Researcher: The target is a DUF3795 domain-containing protein from Bacillota: MKKNDLLRLIAPCGLLCYTCDAMKDGVINKAAKRLLYVLGSYDSFLESSPEARPISEKYSSFKEVLEYLANVKCNGCREDRCLKTNCFVPECTQNHNILFCYECKDFPCDRTGFSDDLKEKWIRKNKKIEEIGIEKFFEEEKDLPHYSS

The starting antibody Fv, numbered sequentially along each chain, is: VH: QVQLVQSGAEVKKPGASVKVSCKASGYLITGYTRHWVRQAPGQGLEWMGTINLLDGGTNYAQKFQGRVSMTRDTSTSTVYMELSSLRYEDTAVYYCARIPPFSGYLLGGGSREPENYWGQGTLVTVSS VL: QSVLTQPASVSGSPGQSITISCTGTSSDVVDPNDVSWYQQHPGKAPKLMIYEVSNLYSGVSSRFSGSKSGNTASLTISGLQAEDEADYYCFSFDDNDRLVFGGGTKLTVL

The two are predicted to dock like this:
């Protein structure tokens, strides 16, 4: 995978856009699209069987979530402002002509407004990128859960 | 105040090429994608393609594939659109723009308004 | 190939309301849920009025509103004024992130 392709998948804060639920063609989006496609008219199948009623009732809610995940279109934090928060990190790094926060002389700074947990993750991810580079960082992180404590 | 500033009007002969520049005045534009859109006299808006300032990736409208080349200079936040083998029908105003991306995220985005910036336009006249 | 269809022209008198339609093709490659609207006066760059169907862009009069029904997005201008006379374009993205403009609608204020 080329360096420029990885930069679309790794945010300047060191979190992976690749595993974000909002990322078009990210892991979650691709899996949701594939699952929605293969299931097809599974709701009609479940409704045609009285013994499947408990699952049929739950499936409609699941399908709504699945359709949501299948239709997200974020292009990554470097292109789009974060759709979930008013994060300034992409703008900050662009204005400093740097790709990652670890390249800033003030890193780690107090200007992000991150919670203590997110600040710890931010520092850890940026230091890892600095130590091993974006290619190895992506390979080690791409299969990890995005939403973890 | 952010402004997209384009190069000046040009007069070209059929068969020539034209290269139009577009530079952001200010640094508050956070997105990297720039659109090129043209408008012939008395006609509608016609999308030509995009370039991404970060990675140089391009996406061209099929109509212009093979005649258009978009490039960028990251150090100056400048993008360029070059149209070759010019015809009389290429007479138009050429715009660069930052156009609001479609988010698709229904769980509520931030309250921030999408970026929307247009250059002043560059008139390119193709005449003999 | 994705197409957004607009009427070529609409007209209204001052103080009236008018609606401009923008209909996606049955090809299903353009999502009416993501349609946005530009206003363009002669010799000027387009001005964003409405984004993502119904969101009013800052600085735009609340006389402008957007909606959708089925495959059709609509721009409504209430309390029509002389300065509303302009060309109006809807736009959307296709499933390959290519931008699609409608053909434009000339609004005449009588």
């Amino acid at each position: 995978m080329k360096k420029n392709d990885l930069l679309r998948l790794i945010a300047p804060c060191g979190l992976l856009c690749y595993t974000c639920d909002a990322m078009k063609d990210g892991v979650i989006n691709k899996a949701a699209k594939r699952l929605l496609y293969v299931l097809g008219s599974y709701d009609s199948f479940l409704e045609s069987s009285p013994e499947a009623r408990p699952i049929s009732e739950k499936y409609s809610s699941f399908k709504e979530v699945l359709e949501y995940l299948a239709n997200v279109k974020c292009n990554g934090c470097r292109e789009d402002r974060c759709l979930k928060t008013n994060c300034f990190v992409p703008e900050c790094t662009q204005n400093h002509n740097i790709l990652f926060c670890y390249e800033c002389k003030d890193f780690p700074c107090d200007r992000t407004g991150f919670s203590d947990d997110l600040k710890e993750k931010w520092i850890r991810k940026n230091k890892k990128i600095e130590e091993i580079g974006i290619e190895k960082f992506f390979e080690e992180e791409k299969d990890l859960p995005h939403y973890s404590s | 105040q952010v402004q997209l500033v384009q190069s000046g009007a040009e007069v070209k002969k059929p068969g020539a090429s034209v290269k139009v520049s577009c530079k952001a005045s200010g640094y508050l534009i956070t997105g990297y994608t720039r659109h090129w859109v043209r408008q012939a006299p008395g006609q509608g808006l016609e999308w030509m393609g995009t370039i991404n300032l970060l990675d140089g990736g391009t996406n061209y409208a099929q109509k212009f594939q093979g005649r258009v080349s978009m490039t960028r200079d990251t150090s100056t936040s400048t993008v360029y659109m070059e149209l070759s083998s010019l015809r009389y029908e290429d007479t138009a105003v050429y715009y660069c723009a930052r156009i609001p991306p479609f988010s698709g995220y229904l769980l509520g985005g931030g309250s921030r308004e999408p970026e929307n910036y247009w250059g002043q336009g560059t008139l390119v006249t193709v005449s003999s | 190939q994705s197409v957004l269809t607009q009427p070529a022209s609409v007209s209204g008198s001052p103080g009236q309301s008018i609606t401009i339609s923008c209909t996606g093709t049955s090809s299903d490659v353009v999502d009416p849920n993501d349609v946005s609207w530009y206003q363009q006066h002669p010799g000027k760059a387009p001005k964003l009025m409405i984004y993502e169907v119904s969101n009013l862009y800052s600085g735009v009069s609340s006389r402008f509103s957007g909606s959708k029904s089925g495959n059709t997005a609509s721009l409504t201008i209430s309390g029509l004024q002389a300065e509303d006379e302009a060309d109006y374009y809807c736009f959307s993205f296709d499933d390959n992130d290519r931008l699609v403009f409608g053909g434009g609608t000339k609004l005449t204020v009588l």

Modeller: All structures and outcomes here are computed, not measured by experiment.

Researcher: Is P to E at position H:100, in CDR-H3, likely to hurt the interaction?

Modeller: Yes, it likely hurts it. H:P100 has no steady target contact, and the mutant cannot be placed reliably. Proline may hold the loop in shape, or glutamate may be unwelcome near the target's acidic E79 and D80.

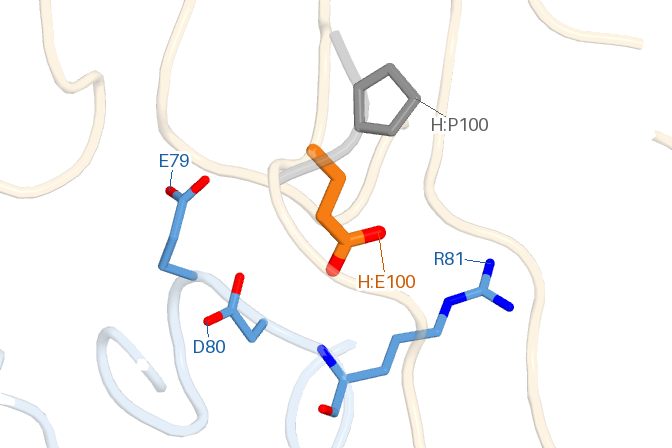
P to E at H:100, overlaid on the earlier pose near E79, D80 and R81, with the old side chain gray, the new one orange and target residues blue. Only one of the repeated predictions is pictured each time, with dashes for its possible hydrogen bonds; the description keeps to bonds found in a majority of the models.

Researcher: Suppose P to T at position H:101 is introduced next door. What happens to binding?

Modeller: It is predicted to improve, and this mutant becomes the running best. The proline only grazes target D80, whereas threonine hydrogen-bonds to target N75. A small side chain with a hydroxyl seems to suit this polar loop, even though H:L106 loses its contact with target Y68.

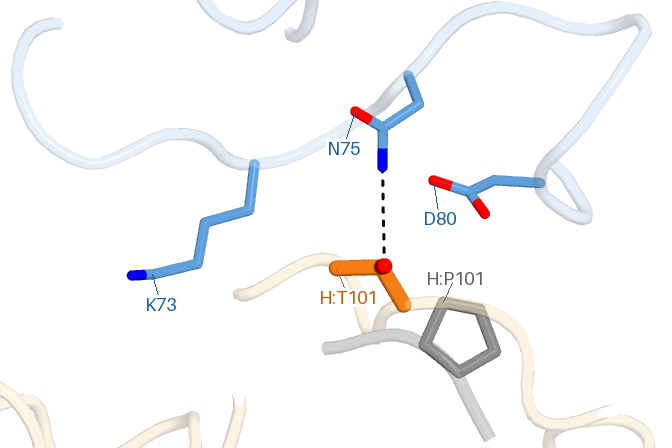
P to T at H:101, with target K73, N75 and D80.

Researcher: With H:T101 in place, does P to E at position H:100 hold the target more firmly than the running best does?

Modeller: No, far less firmly, by prediction. Here the proline brushes target D80, and glutamate again leaves the binding arrangement uncertain. Either loop shape or charge repulsion could explain both results.

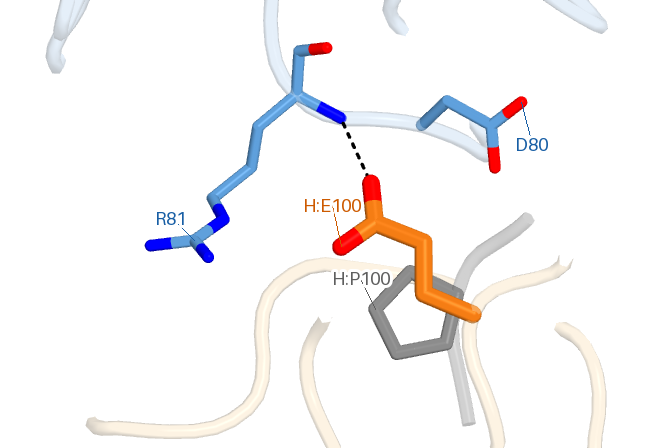
P to E at H:100, with target D80 and R81.

Researcher: Is T to Y at position H:33, together with D to T at position L:97, a downgrade?

Modeller: Yes, a large predicted downgrade, with no dependable model of the complex. H:T33 in CDR-H1 hydrogen-bonds to target E79 through both backbone and side chain, and L:D97 in CDR-L3 forms a salt bridge with target K24. Tyrosine may be too bulky, and threonine lacks the charge, but their effects cannot be separated.

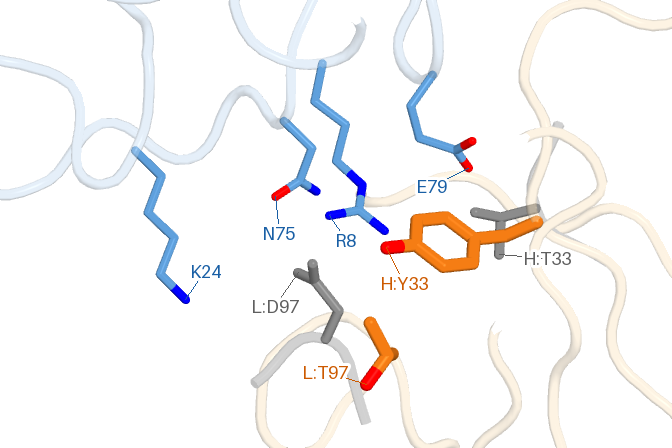
T to Y at H:33 and D to T at L:97, with target R8, K24, N75 and E79.

Researcher: Is R to I at position H:98 likely to hurt?

Modeller: Yes, it likely hurts badly. This CDR-H3 arginine forms a salt bridge with target E79 and hydrogen-bonds to its backbone. Isoleucine's side chain can do neither, which plausibly explains why the mutant finds no convincing fit.

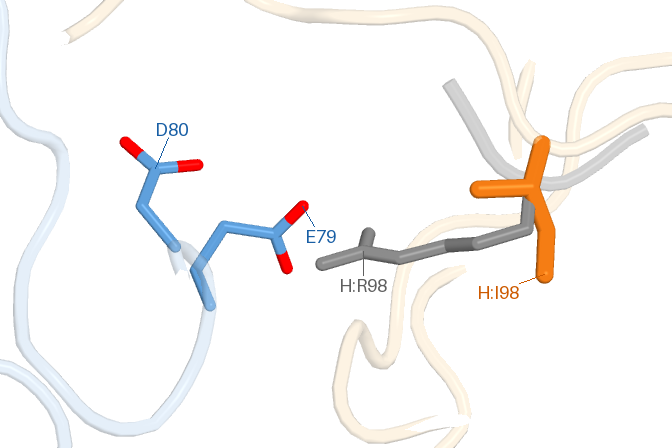
R to I at H:98, with target E79 and D80.

Researcher: What happens with R to N at position H:34, in CDR-H1?

Modeller: Binding probably weakens sharply, and the mutant's placement becomes unreliable. H:R34 only skims target Q94, so its contacts do not explain the loss. It may support the antibody's own structure.

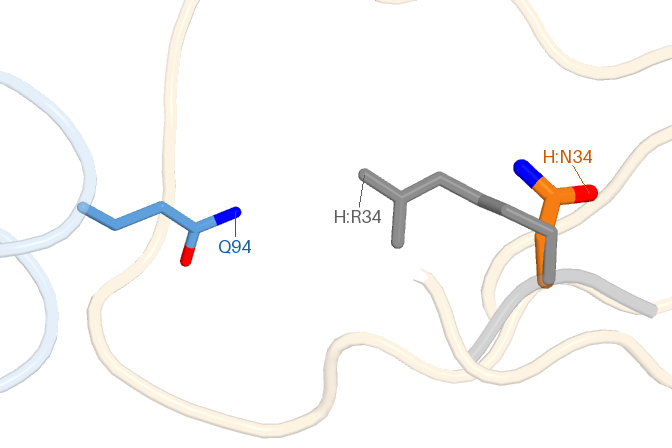
R to N at H:34, overlaid on the earlier pose near target Q94.

Researcher: Does L to H at position H:54, with E to D at position H:115, give a firmer hold?

Modeller: No, the predicted hold is much weaker, with no clear docking arrangement. H:L54 in CDR-H2 lightly touches target L7, R78 and L99, while H:E115 in CDR-H3 rests against target R81. Histidine brings polarity to a partly greasy patch and aspartate shortens the reach, so either could be responsible.

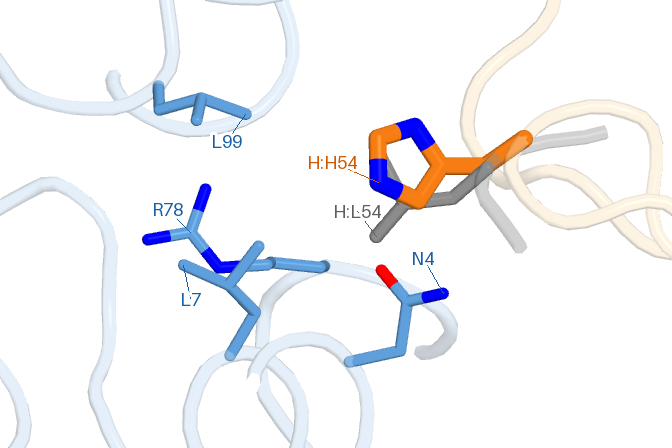
L to H at H:54, with target N4, L7, R78 and L99.

Researcher: Should D to Y at position L:34, in CDR-L1, be considered a downgrade?

Modeller: No, it is essentially a lateral move in the predictions, so the aspartate stays. L:D34 lies against target K73 and forms a salt bridge with it, while tyrosine keeps only the packing. That charge pair appears dispensable, perhaps because a ring against lysine's long side chain compensates.

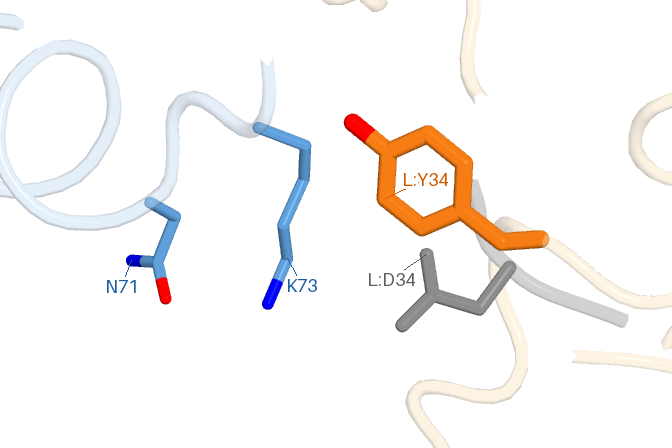
D to Y at L:34, with target N71 and K73.

Researcher: Are T to R at position H:30 and R to W at position H:112 likely to hurt when combined?

Modeller: No, they are expected to help greatly, and both enter the running best. In CDR-H1, H:T30 simply rests on target E91. Arginine keeps that contact, lies against target R81 despite their like charges, and hydrogen-bonds to the backbone of target C77, E79 and D80. Its branched, positive tip is well suited to backbone carbonyls.

In CDR-H3, H:R112 also sits near R81, touching target L83 and hydrogen-bonding to target N86 and the T85 backbone. Tryptophan gives up those bonds but packs against R81 and N86 without repulsion, and H:E115 gains a salt bridge with R81. Neither substitution can be credited alone.

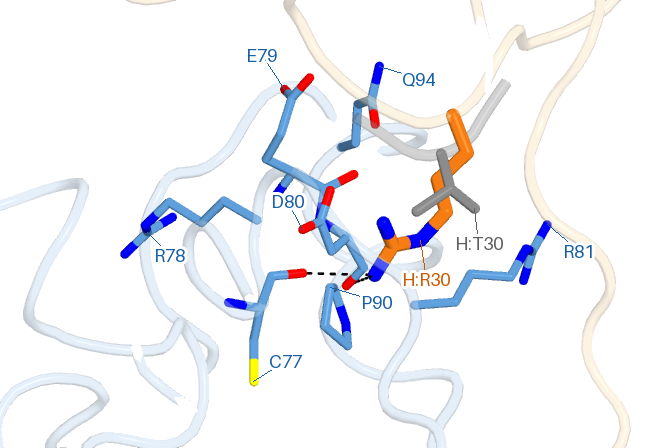
T to R at H:30, with target C77, R78, E79, D80, R81, P90 and Q94.

Researcher: Suppose G to K at position H:31 and Y to W at position H:105 are introduced. What happens?

Modeller: Binding would probably weaken greatly, and no trustworthy complex emerges. The backbone of H:G31 hydrogen-bonds to target Q94. H:Y105 in CDR-H3 hydrogen-bonds to target D21 and nestles against it, A22, Y68 and K84. Both replacements add bulk, so crowding at either site is possible.

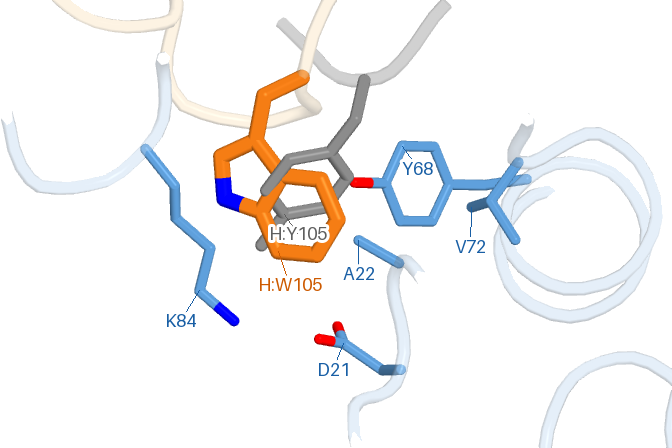
Y to W at H:105, with target D21, A22, Y68, V72 and K84.

Researcher: Does R to E at position H:30 leave the target bound more firmly?

Modeller: No, far less firmly in the model. Glutamate gains a salt bridge with target R81, but loses arginine's hydrogen bonds to the target backbone and puts a negative charge beside target E91. Donating to that backbone seems to matter more than matching R81's charge.

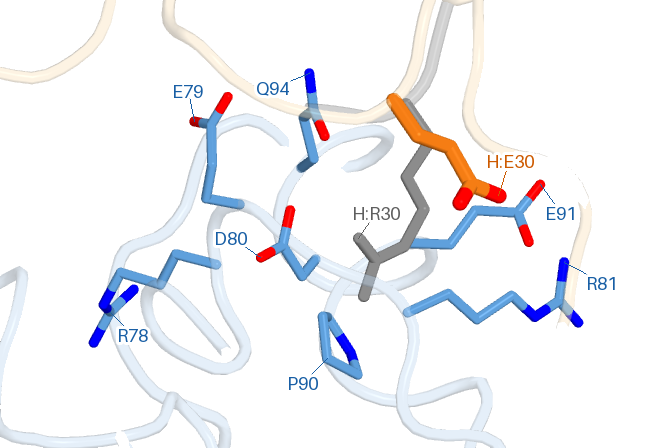
R to E at H:30, with target R78, E79, D80, R81, P90, E91 and Q94.

Researcher: Is D to R at position L:34, with D to M at position L:97, a downgrade?

Modeller: Yes, a predicted downgrade. The salt bridges to target K73 and K24 both disappear. Arginine still lies against K73, methionine just brushes target N75, and the backbone of L:D95 gains a hydrogen bond to K24. Since L:34 tolerates tyrosine, the cost may come from the added positive charge or from losing L:D97.

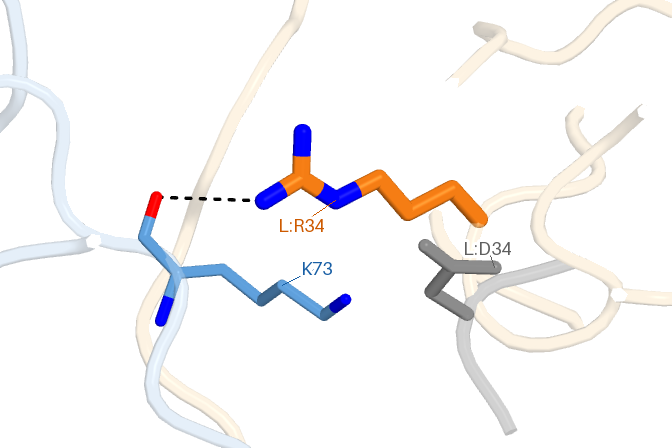
D to R at L:34, with target K73.

Researcher: Is W to D at position H:112 likely to hurt the interaction?

Modeller: Yes, it likely hurts a great deal. Aspartate still touches target R81 but loses N86. CDR-H1 contacts change too: H:R30 picks up target P90 and the C87 backbone, while H:L28 loses target Q94 and N95, and H:I29 loses its backbone hydrogen bond to Q94. A broad side chain at H:112 may steady the wider interface in a way an opposite charge cannot.

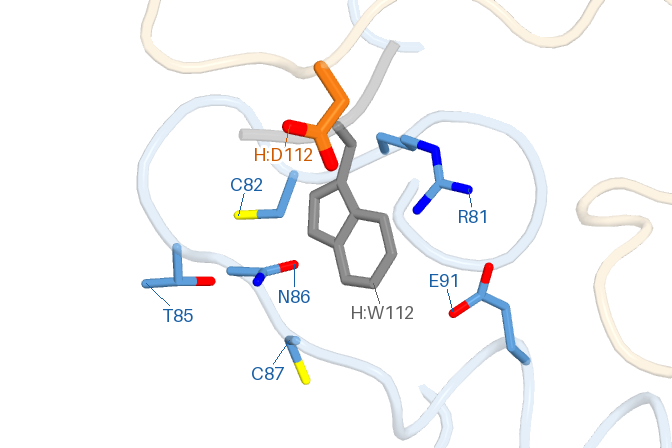
W to D at H:112, with target R81, C82, T85, N86, C87 and E91.

Researcher: What happens to binding with Y to Q at position H:105?

Modeller: Probably little change, and tyrosine is kept. Glutamine loses the hydrogen bond to target D21 and the close packing around it, merely grazing target Y68 and L83. The tyrosine's contacts apparently contribute less than their extent suggests.

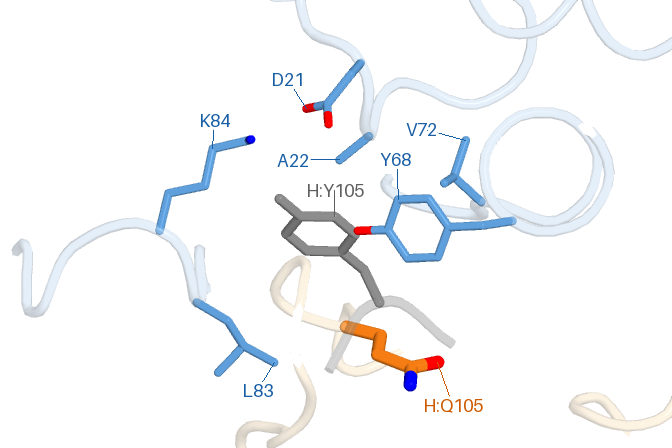
Y to Q at H:105, with target D21, A22, Y68, V72, L83 and K84.

Researcher: Does D to N at position H:55, with R to Y at position H:98, give a firmer hold?

Modeller: No, a far weaker one is predicted, and the mutant's position is uncertain. H:D55 in CDR-H2 rests against target N4, and H:R98 grips target E79. Losing the arginine is the likelier cause, given the isoleucine result, though asparagine may contribute.

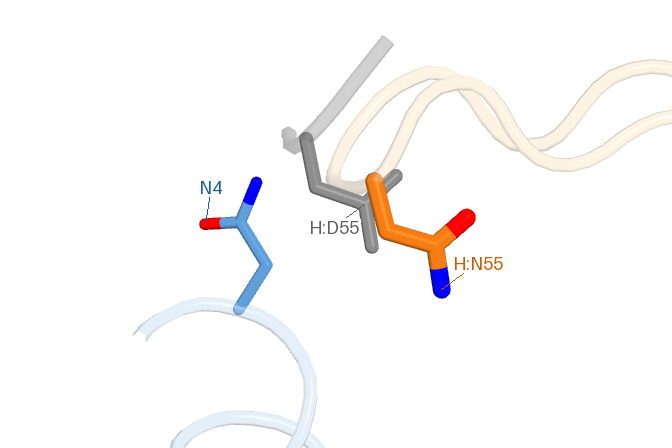
D to N at H:55, with target N4.

Researcher: Is W to Y at position H:112 a downgrade?

Modeller: No, it is computed to be about level, so tryptophan stays. Tyrosine keeps the packing against target R81 and touches L83 in place of N86. Either aromatic ring seems to offer a suitable face for the target's arginine.

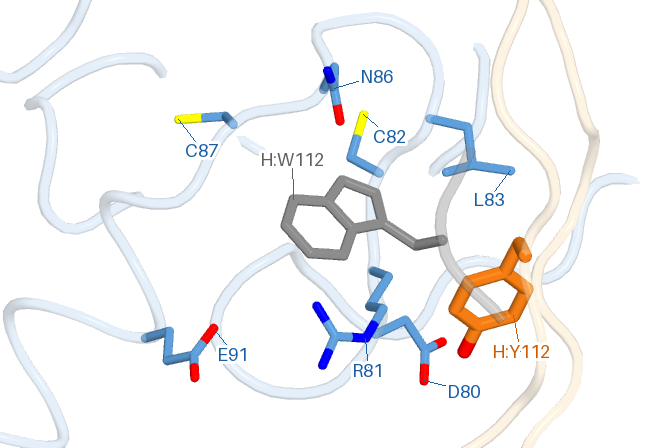
W to Y at H:112, with target D80, R81, C82, L83, N86, C87 and E91.

Researcher: Which design is best overall?

Modeller: The one carrying H:R30, H:T101 and H:W112. It is predicted to bind far better than the start, with moderate confidence in the interface. Its sequence is: VH: QVQLVQSGAEVKKPGASVKVSCKASGYLIRGYTRHWVRQAPGQGLEWMGTINLLDGGTNYAQKFQGRVSMTRDTSTSTVYMELSSLRYEDTAVYYCARIPTFSGYLLGGGSWEPENYWGQGTLVTVSS VL: QSVLTQPASVSGSPGQSITISCTGTSSDVVDPNDVSWYQQHPGKAPKLMIYEVSNLYSGVSSRFSGSKSGNTASLTISGLQAEDEADYYCFSFDDNDRLVFGGGTKLTVL

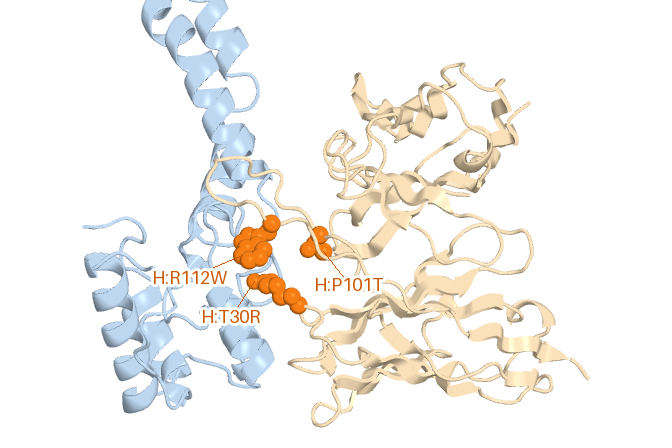
The final complex, with the target pale blue, the binder pale orange and the changed side chains as orange spheres.

Researcher: What does this target want from a binder?

Modeller: The predictions favor a grip on the target loop from C77 to R81. That means arginine at H:98 for E79, arginine at H:30 for the loop's backbone, and an aromatic ring at H:112 against R81. A small hydroxyl side chain suits H:101, whose threonine bonds to D80 in the final model. H:T33 also holds E79, the CDR-H1 backbone meets target Q94, and L:D97 pairs with target K24, although no single substitution tests these.

The models tolerate tyrosine at L:34 and glutamine at H:105. They disfavor acidic side chains at H:30, H:100 and H:112, even with R81 nearby. They also favor keeping H:P100 and H:R34, although both make little contact with the target.